The surface this binder covers is a patchwork of helices, strands and loops on a bacterial CYTH domain-containing protein. Exposed aromatic and aliphatic side chains sit among charged ones, many of them arginines. The binder is a 67-residue miniprotein with two helices. All structures and binding effects described here are inferred by computation, not observed in an experiment.

Target sequence: MLLPSQDRLGIFIACRSRVSRVRGHKEHMDATRLEAEVKIPVERNPLDGHVEPEVRLVKPRHFEENWVLDFEDERLRRSASLLRIRRVGERGTITFKGPPQAHPSLKVREEVETEVAHPLRALAIFERLGLRPIYRYQKYRTEYRVQLPSGAALSVTFDETPMGNFLELEGDERSIGEFLHRFHLEEKPLLRASYPTLYAEFCRAQGRPFGDMLFPETE

Starting binder: SRREREREERRIDAILEILRAILEDLEDRLRSGNLSSDEKRELRDQIDIVYDEIEFFEIRRFRIRRQ

Computed backbone of the complex, before any changes:
Amino acid sequence: MLLPSQDRLGIFIACRSRVSRVRGHKEHMDATRLEAEVKIPVERNPLDGHVEPEVRLVKPRHFEENWVLDFEDERLRRSASLLRIRRVGERGTITFKGPPQAHPSLKVREEVETEVAHPLRALAIFERLGLRPIYRYQKYRTEYRVQLPSGAALSVTFDETPMGNFLELEGDERSIGEFLHRFHLEEKPLLRASYPTLYAEFCRAQGRPFGDMLFPETE
Amino acid sequence: SRREREREERRIDAILEILRAILEDLEDRLRSGNLSSDEKRELRDQIDIVYDEIEFFEIRRFRIRRQ
């Protein structure tokens, strides 16, 4: 039983190409670009206290504030596109992601990103152009590069969110499995949903309405 | 108007109920245990798509509530 949203249905079918491995040939594309991305709920940072060469700190713990923007008619979301402003400290980035393109073996999305010195000014500029924040989320993020016994390397982040802590892993399925074994995480669920989707399920389980994923304000 | 927003919210609630029922069915099929690696990947891709749809309508409902 599928929903009747014609715009979203078309994009829905196109987005199903998030498979990690397909038998198709990709001679014009690098095979290492077929990577899985998964989230793992954790209680504490399992990488804390580990050192080089196994675990290299790439970016220290930092606070991210994110504004997802769209027009009143939701044209970006209806086309499976995303415009986001992210603030870290006083600096930020603007990210545009285009719709996933249909391909049996690849997850291909146009991505355009640039740094901005004044992310809140960028937000104000976009608002003058008719865009609005439609969703906000916050998290703390610590970024690592992990060297596995096989010789493979894996990008791992530790995320602290209002709903709890997660590792986010990006790599091939074998490297992810090796990481899970090395850090004793084989029994953990592997989550593929976005943070807003996970937060929607979290709010529903708590009997609360879905909303912005923000830490409680300190007074 | 307020009545129009309330009617749209009820539409979205019905859509989300259907999406969550679809999600549950897909997750049950993934857990069934008699699937090839290709079949598991296809189900996971479908689950990802359903999650994206849930996100879309949850955000839309949130925006309506803020108006």

Each trial makes several substitutions in the baseline, the best design so far, which is initially the starting binder. Substituted positions always belong to the binder, and the partners they touch belong to the target.

What do I49V, F56S and R63E do to the starting design? All lie in the second helix. I49 rests on target C15, F56 lies against R8 and R77, and R63 touches I134 while forming a salt bridge with E74.

Prediction: The variant binds far worse, and no reliable pose emerges. Serine gives up a broad aromatic surface, and glutamate puts negative charge near the acidic target E74. Either could contribute.

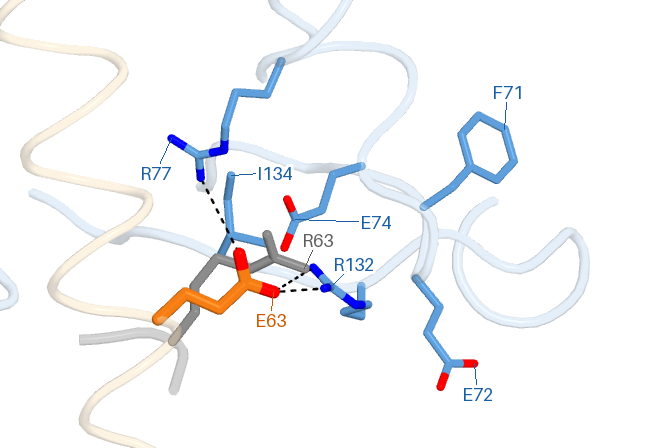
R63E near target E72, E74 and I134, with the old side chain in gray, the new one in orange and target residues in blue. Only one of the repeated predictions is pictured each time, with dashes for its possible hydrogen bonds; the text follows the consensus of the predictions, so the two can differ.

How does the design respond to D48Q, V50F and R63Y? Binder D48 pairs with target R192, V50 touches F12, and R63 again starts beside E74 and I134.

Prediction: This is expected to be a weaker binder. In a shifted pose, Q48 only grazes R192, F50 finds no lasting partner, and Y63 keeps I134 but not E74. Losing salt bridges at separate sites may explain the decline.

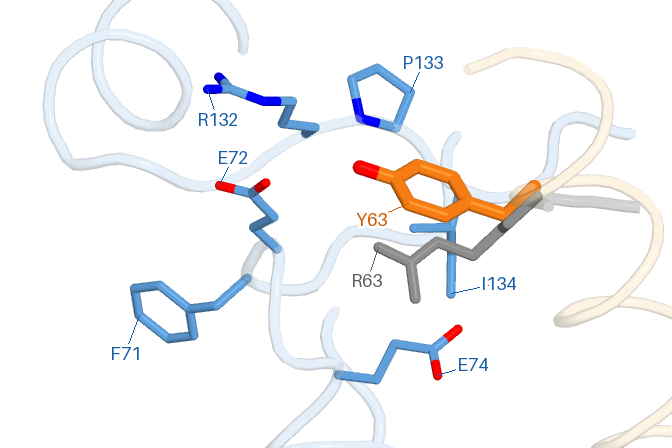
R63Y with target E74, R132, P133 and I134.

What happens with L19P, I22V and F62P? L19 and I22, in the first helix, have no steady hold on the target. F62, in the second, sits against target Y135 and the F210–D212 loop.

Prediction: The calculation strongly disfavors the set and cannot place it with confidence. Proline lacks the backbone NH that helical hydrogen bonding needs, so both helices may be disrupted. F62P also removes a well-placed ring.

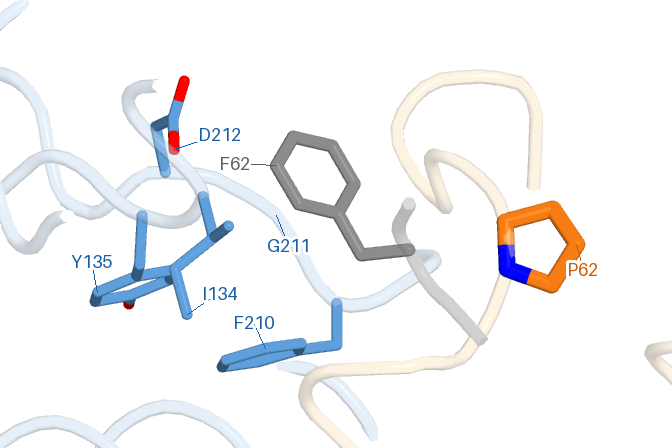
F62P with target Y135, F210, G211 and D212.

Where do E42N, E58I and R66E lead? Binder E42 has no regular partner, E58 lies against target A200 and F210, and R66 hydrogen-bonds to the backbone of I134.

Prediction: The variant underperforms in silico. I58 keeps the same neighbors, but E66 lets go of the target. The binder shifts, and its I59 leaves target F210 while its R63 loses the E74 salt bridge. Glutamate cannot donate arginine's hydrogen bond, which may have loosened this end of the helix.

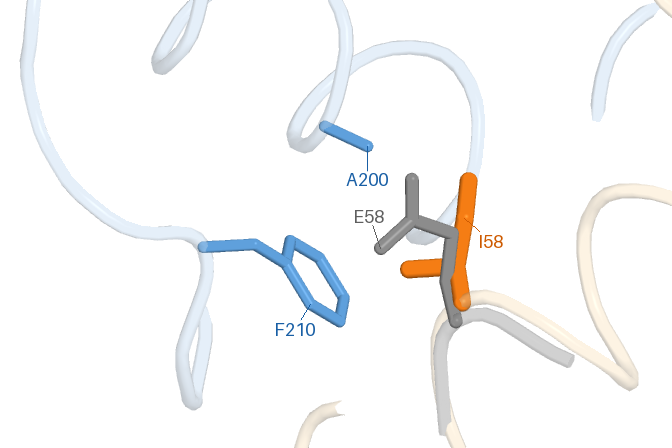
E58I beside target A200 and F210.

What is the effect of I18V, R20H and E42A? In the first helix, I18 touches target L3, and R20 pairs with E201 while lying against the like-charged R204. E42 is unengaged.

Prediction: The design binds worse. H20 stays against R204 without the salt bridge, and the shorter V18 loses L3. Binder R66 also trades its backbone hydrogen bond for a salt bridge with target D212. A looser first helix is plausible, but no single substitution can be blamed.

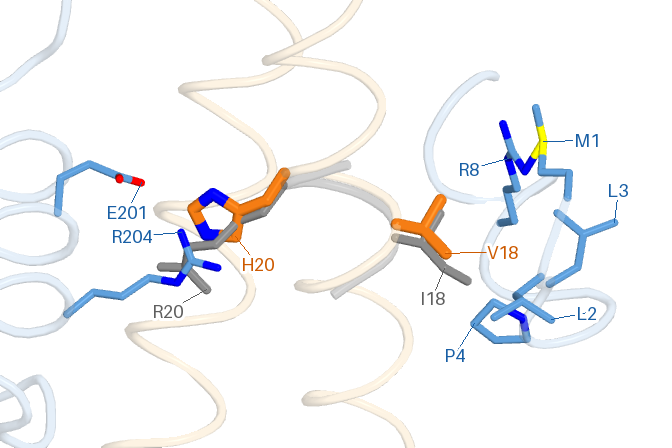
R20H and I18V with target L3, R8, E201 and R204.

How do R20P and R66Y fare together? R20 is the binder's link to target E201 and R204, and R66 reaches the backbone of I134.

Prediction: A much weaker binder is expected, with no dependable pose. Proline in the middle of the first helix is the likeliest culprit, although the change at 66 may add to the damage.

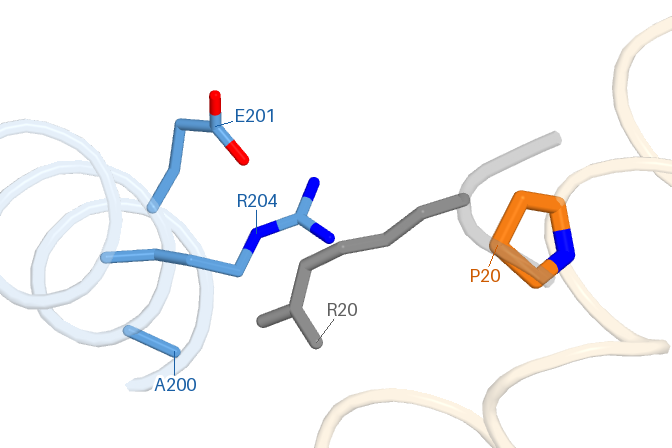
R20P near target A200, E201 and R204.

What comes of D45L and E58P? Both are in the second helix, where D45 only brushes target V19 and R192, and E58 rests on A200 and F210.

Prediction: This pair binds far worse, and its placement is unresolved. A proline at 58 probably distorts the stretch of helix that supplies much of the interface.

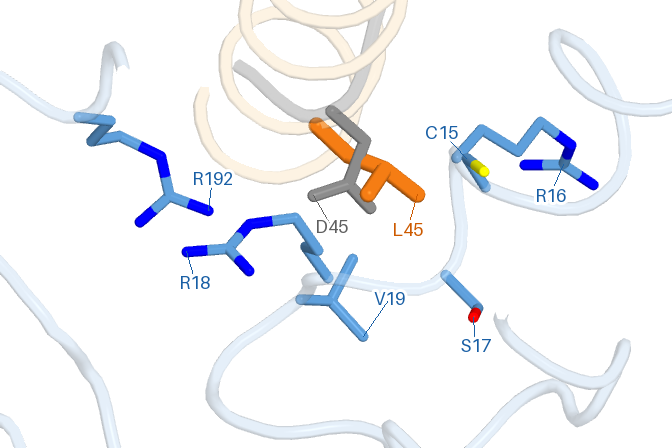
D45L near target R18, V19 and R192.

What do R20D, D45A and D48K change? Binder R20 and D48 form salt bridges with target E201 and R192 respectively, while D45 is at the fringe of the contact.

Prediction: The combination is heavily disfavored by the calculation, which finds no convincing pose. In the baseline arrangement, both charge reversals would turn attraction into repulsion, a likely reason for the result.

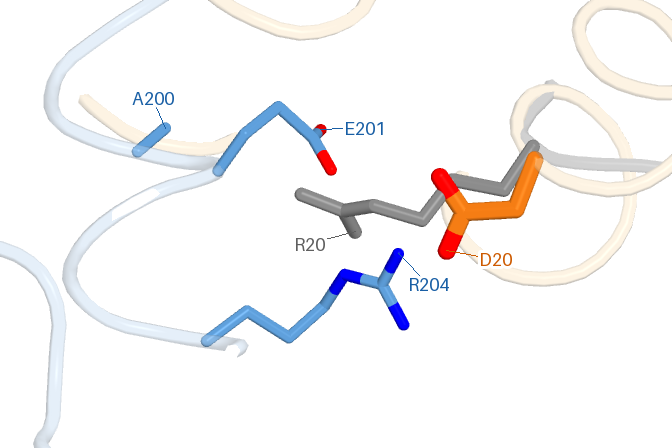
R20D near target E201 and R204.

How does D45L behave alongside Q46R and E53M? D45 makes only glancing contacts and Q46 has no steady ones. E53 touches target F12 and forms a salt bridge with R8.

Prediction: Binding is about the same, so the baseline stays. L45 grazes target P104, while R46 and M53 are unengaged. A shift lets binder D52 pair with target K107, perhaps offsetting the lost salt bridge. Since D45L is tolerated here, proline looks more responsible for the earlier result with E58P.

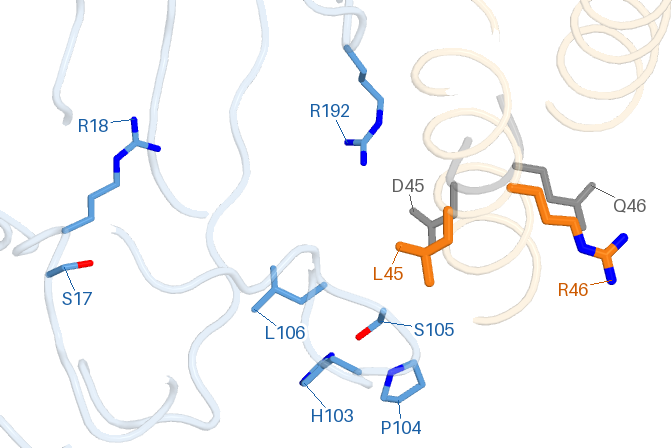
D45L and Q46R near target R18, P104 and R192.

What follows from D45N, E55L and F62Y? D45 is peripheral, E55 hydrogen-bonds to target S194 and touches P196, and F62 lies against Y135 and the F210–D212 loop.

Prediction: The variant binds better and becomes the baseline, carrying all three substitutions forward. L55 packs against target P196 and F210, a nonpolar patch that should suit leucine. Y62 loses Y135 but keeps the loop, adding a hydrogen bond to D212 of the kind its hydroxyl allows. N45 makes no lasting contact. The gain may come from either or both of the new interactions, and the pose also adjusts.

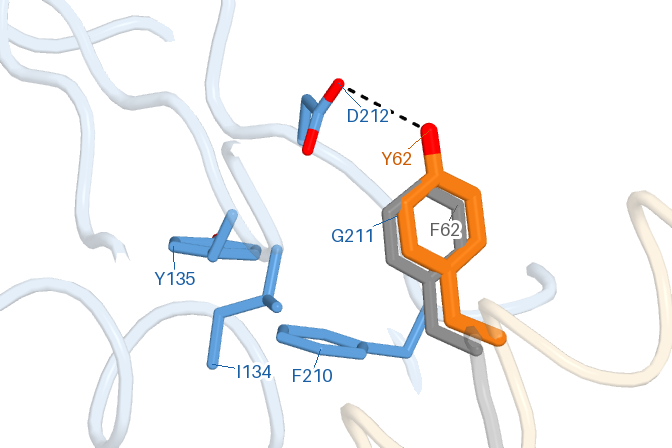
F62Y with target Y135, F210, G211 and D212.

What do R20Y, R44Q and F56D bring to this baseline? R20 still meets target E201 and R204, R44 skims R192, and F56 now lies against E74 and R77.

Prediction: The variant performs comparably in silico and is not kept. Y20 rests on R204, Q44 touches target I11 and R192, and D56 forms a salt bridge with R77. These gains may be cancelled as binder L55 leaves target F210 and binder E27 and R60 approach like charges on the target.

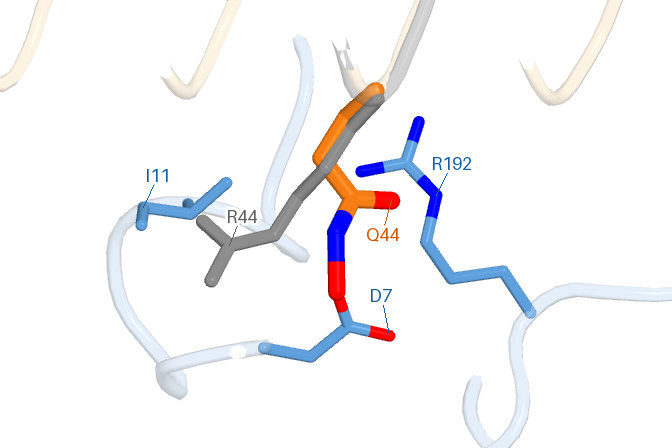
R44Q with target D7, I11 and R192.

How does the design take R20K, F57Y and E58Q? R20 contacts target E201 and R204, F57 has no regular partner, and E58 touches F210.

Prediction: It is expected to be a far weaker binder. K20 holds neither of arginine's partners, while Y57 grazes target R77 and Q58 retains F210. Lysine keeps the charge but lacks arginine's flat end group, so shape may matter at 20. The contacts explain the size of the drop only in part.

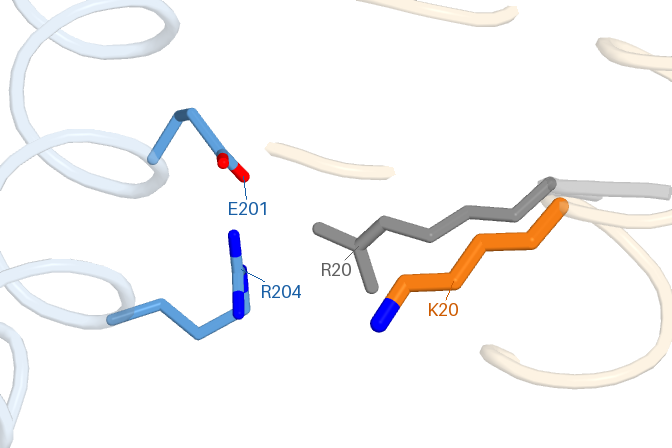
R20K near target E201 and R204.

What about I49D with F56D? In this baseline I49 has no steady target contact, and F56 covers E74 and R77.

Prediction: Binding is essentially unchanged, and the baseline stands. D49 pairs with target K107 and D56 with R77. However, binder R60 moves close to the like-charged R77, and binder R63 loses a salt bridge it had formed with target E72. The new pairs seem to exchange one set of interactions for another.

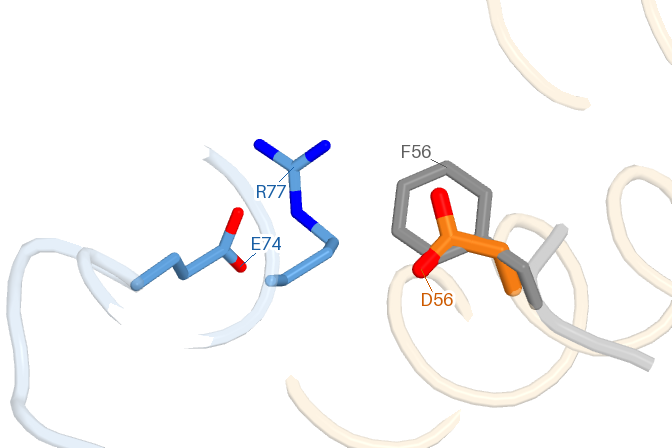
F56D beside target E74 and R77.

What results from I15E, I54K and I59D? I15 has no lasting target contact and I54 just reaches E201. I59 nestles against target I134, Y135 and F210.

Prediction: The set underperforms by a wide margin in silico, with no trustworthy pose. Aspartate at 59 would have to shed water to enter a hydrophobic patch, probably at considerable cost. Charges at 15 and 54 might also disturb the binder's own packing.

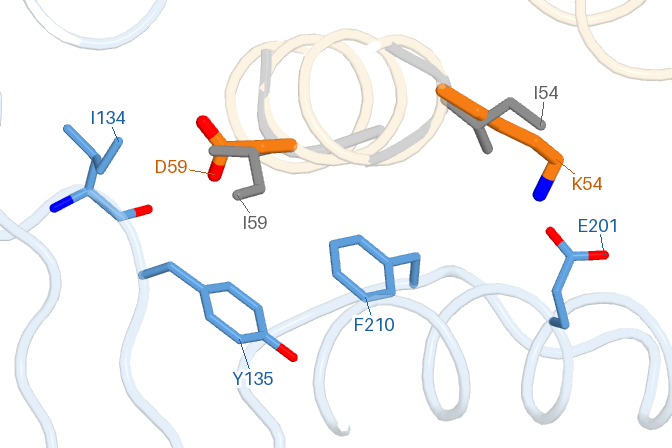
I59D and I54K with target I134, Y135, E201 and F210.

How do R44S, E53D and F56W compare with the baseline? R44 brushes target R192, E53 brushes R77, and F56 rests on E74 and R77.

Prediction: The calculation has no clear preference, and the substitutions are dropped. S44 remains marginal, D53 forms a salt bridge with R77, and the larger W56 spans R77 and I134. Binder L55 loses target F210 and binder R63 loses E72, which may balance those additions.

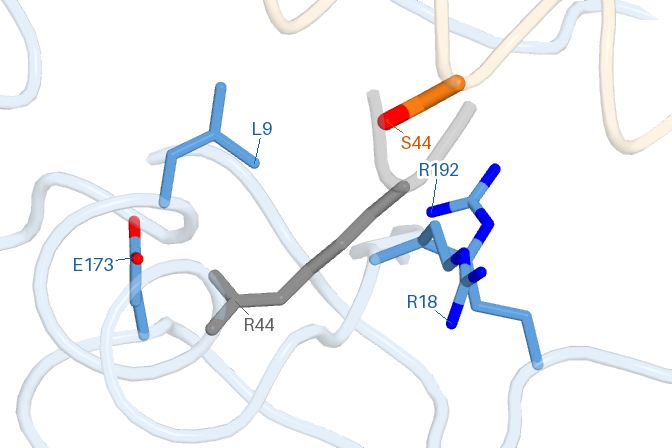
R44S near target R18, E173 and R192.

What happens when I15Q, R20H and I49F are combined? Neither I15 nor I49 steadily touches the target. R20 pairs with E201 but sits close to the positive R204.

Prediction: This design is expected to be a stronger binder, and all three substitutions enter the baseline. H20 hydrogen-bonds to both E201 and R204 and packs against the latter, while Q15 and F49 have no steady partners. A mostly neutral histidine could link these opposite charges without repelling R204. Still, R20H appeared earlier in a variant predicted to bind worse, so its value may depend on the accompanying residues.

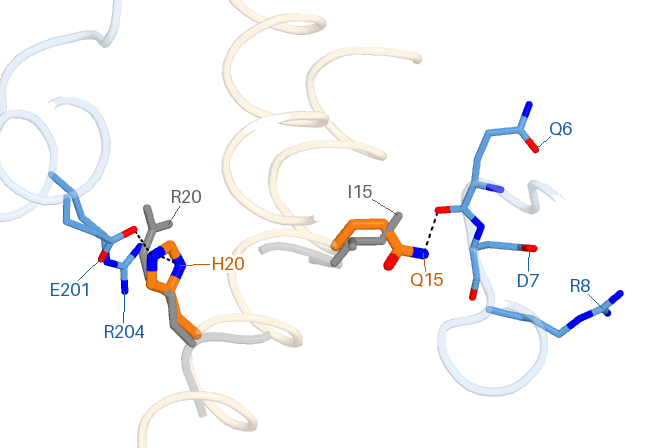
R20H and I15Q with target R8, E201 and R204.

Where do H20T, R41H and Y62L take the design? H20 bridges target E201 and R204, R41 touches P104 and hydrogen-bonds to its backbone, and Y62 lies along the F210–D212 loop, bonded to D212.

Prediction: The variant binds far worse. T20 and H41 both lose their hold, perhaps because they are too short. L62 touches target Y135 and G211 but gives up F210 and D212. Hydrogen bonds disappear at every substituted site, so the cost may be shared.

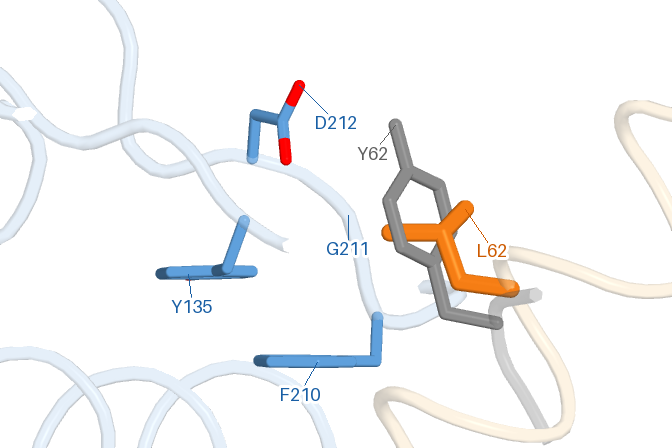
Y62L with target Y135, F210, G211 and D212.

What do R29Q and R63V do? R29, in the first helix, has no steady target contact. R63 now only packs against target I134, with no salt bridge.

Prediction: The pair outperforms the baseline in silico, and both are kept. Q29 stays unengaged, and V63 retains I134. As the pose shifts, binder I59 gains target R77 and binder R66 hydrogen-bonds to the P133 backbone, although some salt bridges are lost elsewhere. Compact valine may suit I134 better than an unpaired arginine, or the glutamate and bulky tyrosine tried earlier, but its effect is not separated from that of R29Q.

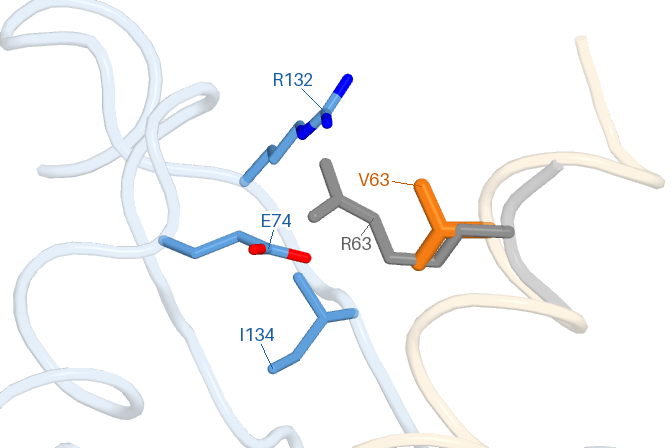
R63V with target E74, R132 and I134.

That variant is the best design overall. It carries I15Q, R20H, R29Q, D45N, I49F, E55L, F62Y and R63V, has a confidently modelled interface, and is predicted to bind far better than the start.

Final binder: SRREREREERRIDAQLEILHAILEDLEDQLRSGNLSSDEKRELRNQIDFVYDEILFFEIRRYVIRRQ

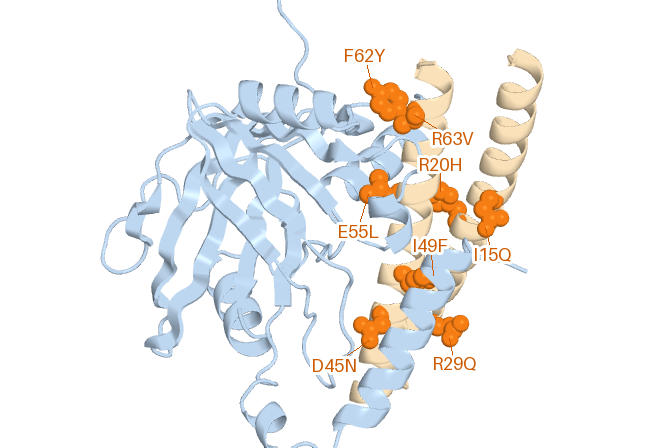
The final complex, with the target in pale blue, the binder in pale orange and side chains that differ from the start as orange spheres.

The predictions favor a second helix that lays nonpolar side chains across target P196, F210 and I134, using leucine at 55, isoleucine at 59 and valine at 63. Tyrosine at 62 suits the neighboring loop, where it can both pack and hydrogen-bond to D212. In the final model, binder F49 settles against target R8 and F12, Y51 against T197 and E201, and F56 against R8 and R77. Position 56 also accepts aspartate or tryptophan in the combinations tried.

Around this packing, the favored design keeps an acid at 48 for target R192 and arginine at 66 for the backbone near P133. On the first helix, isoleucine at 18 reaches the target's N-terminus, and position 20 appears to need a flat side chain against R204, with histidine also able to bond to E201. The calculations disfavor variants that put proline in either helix, reverse the charges of established salt bridges or place an acid at 59. Extra salt bridges bring no predicted gain when other contacts are lost in exchange. Because substitutions always came in groups, each of these preferences remains an inference.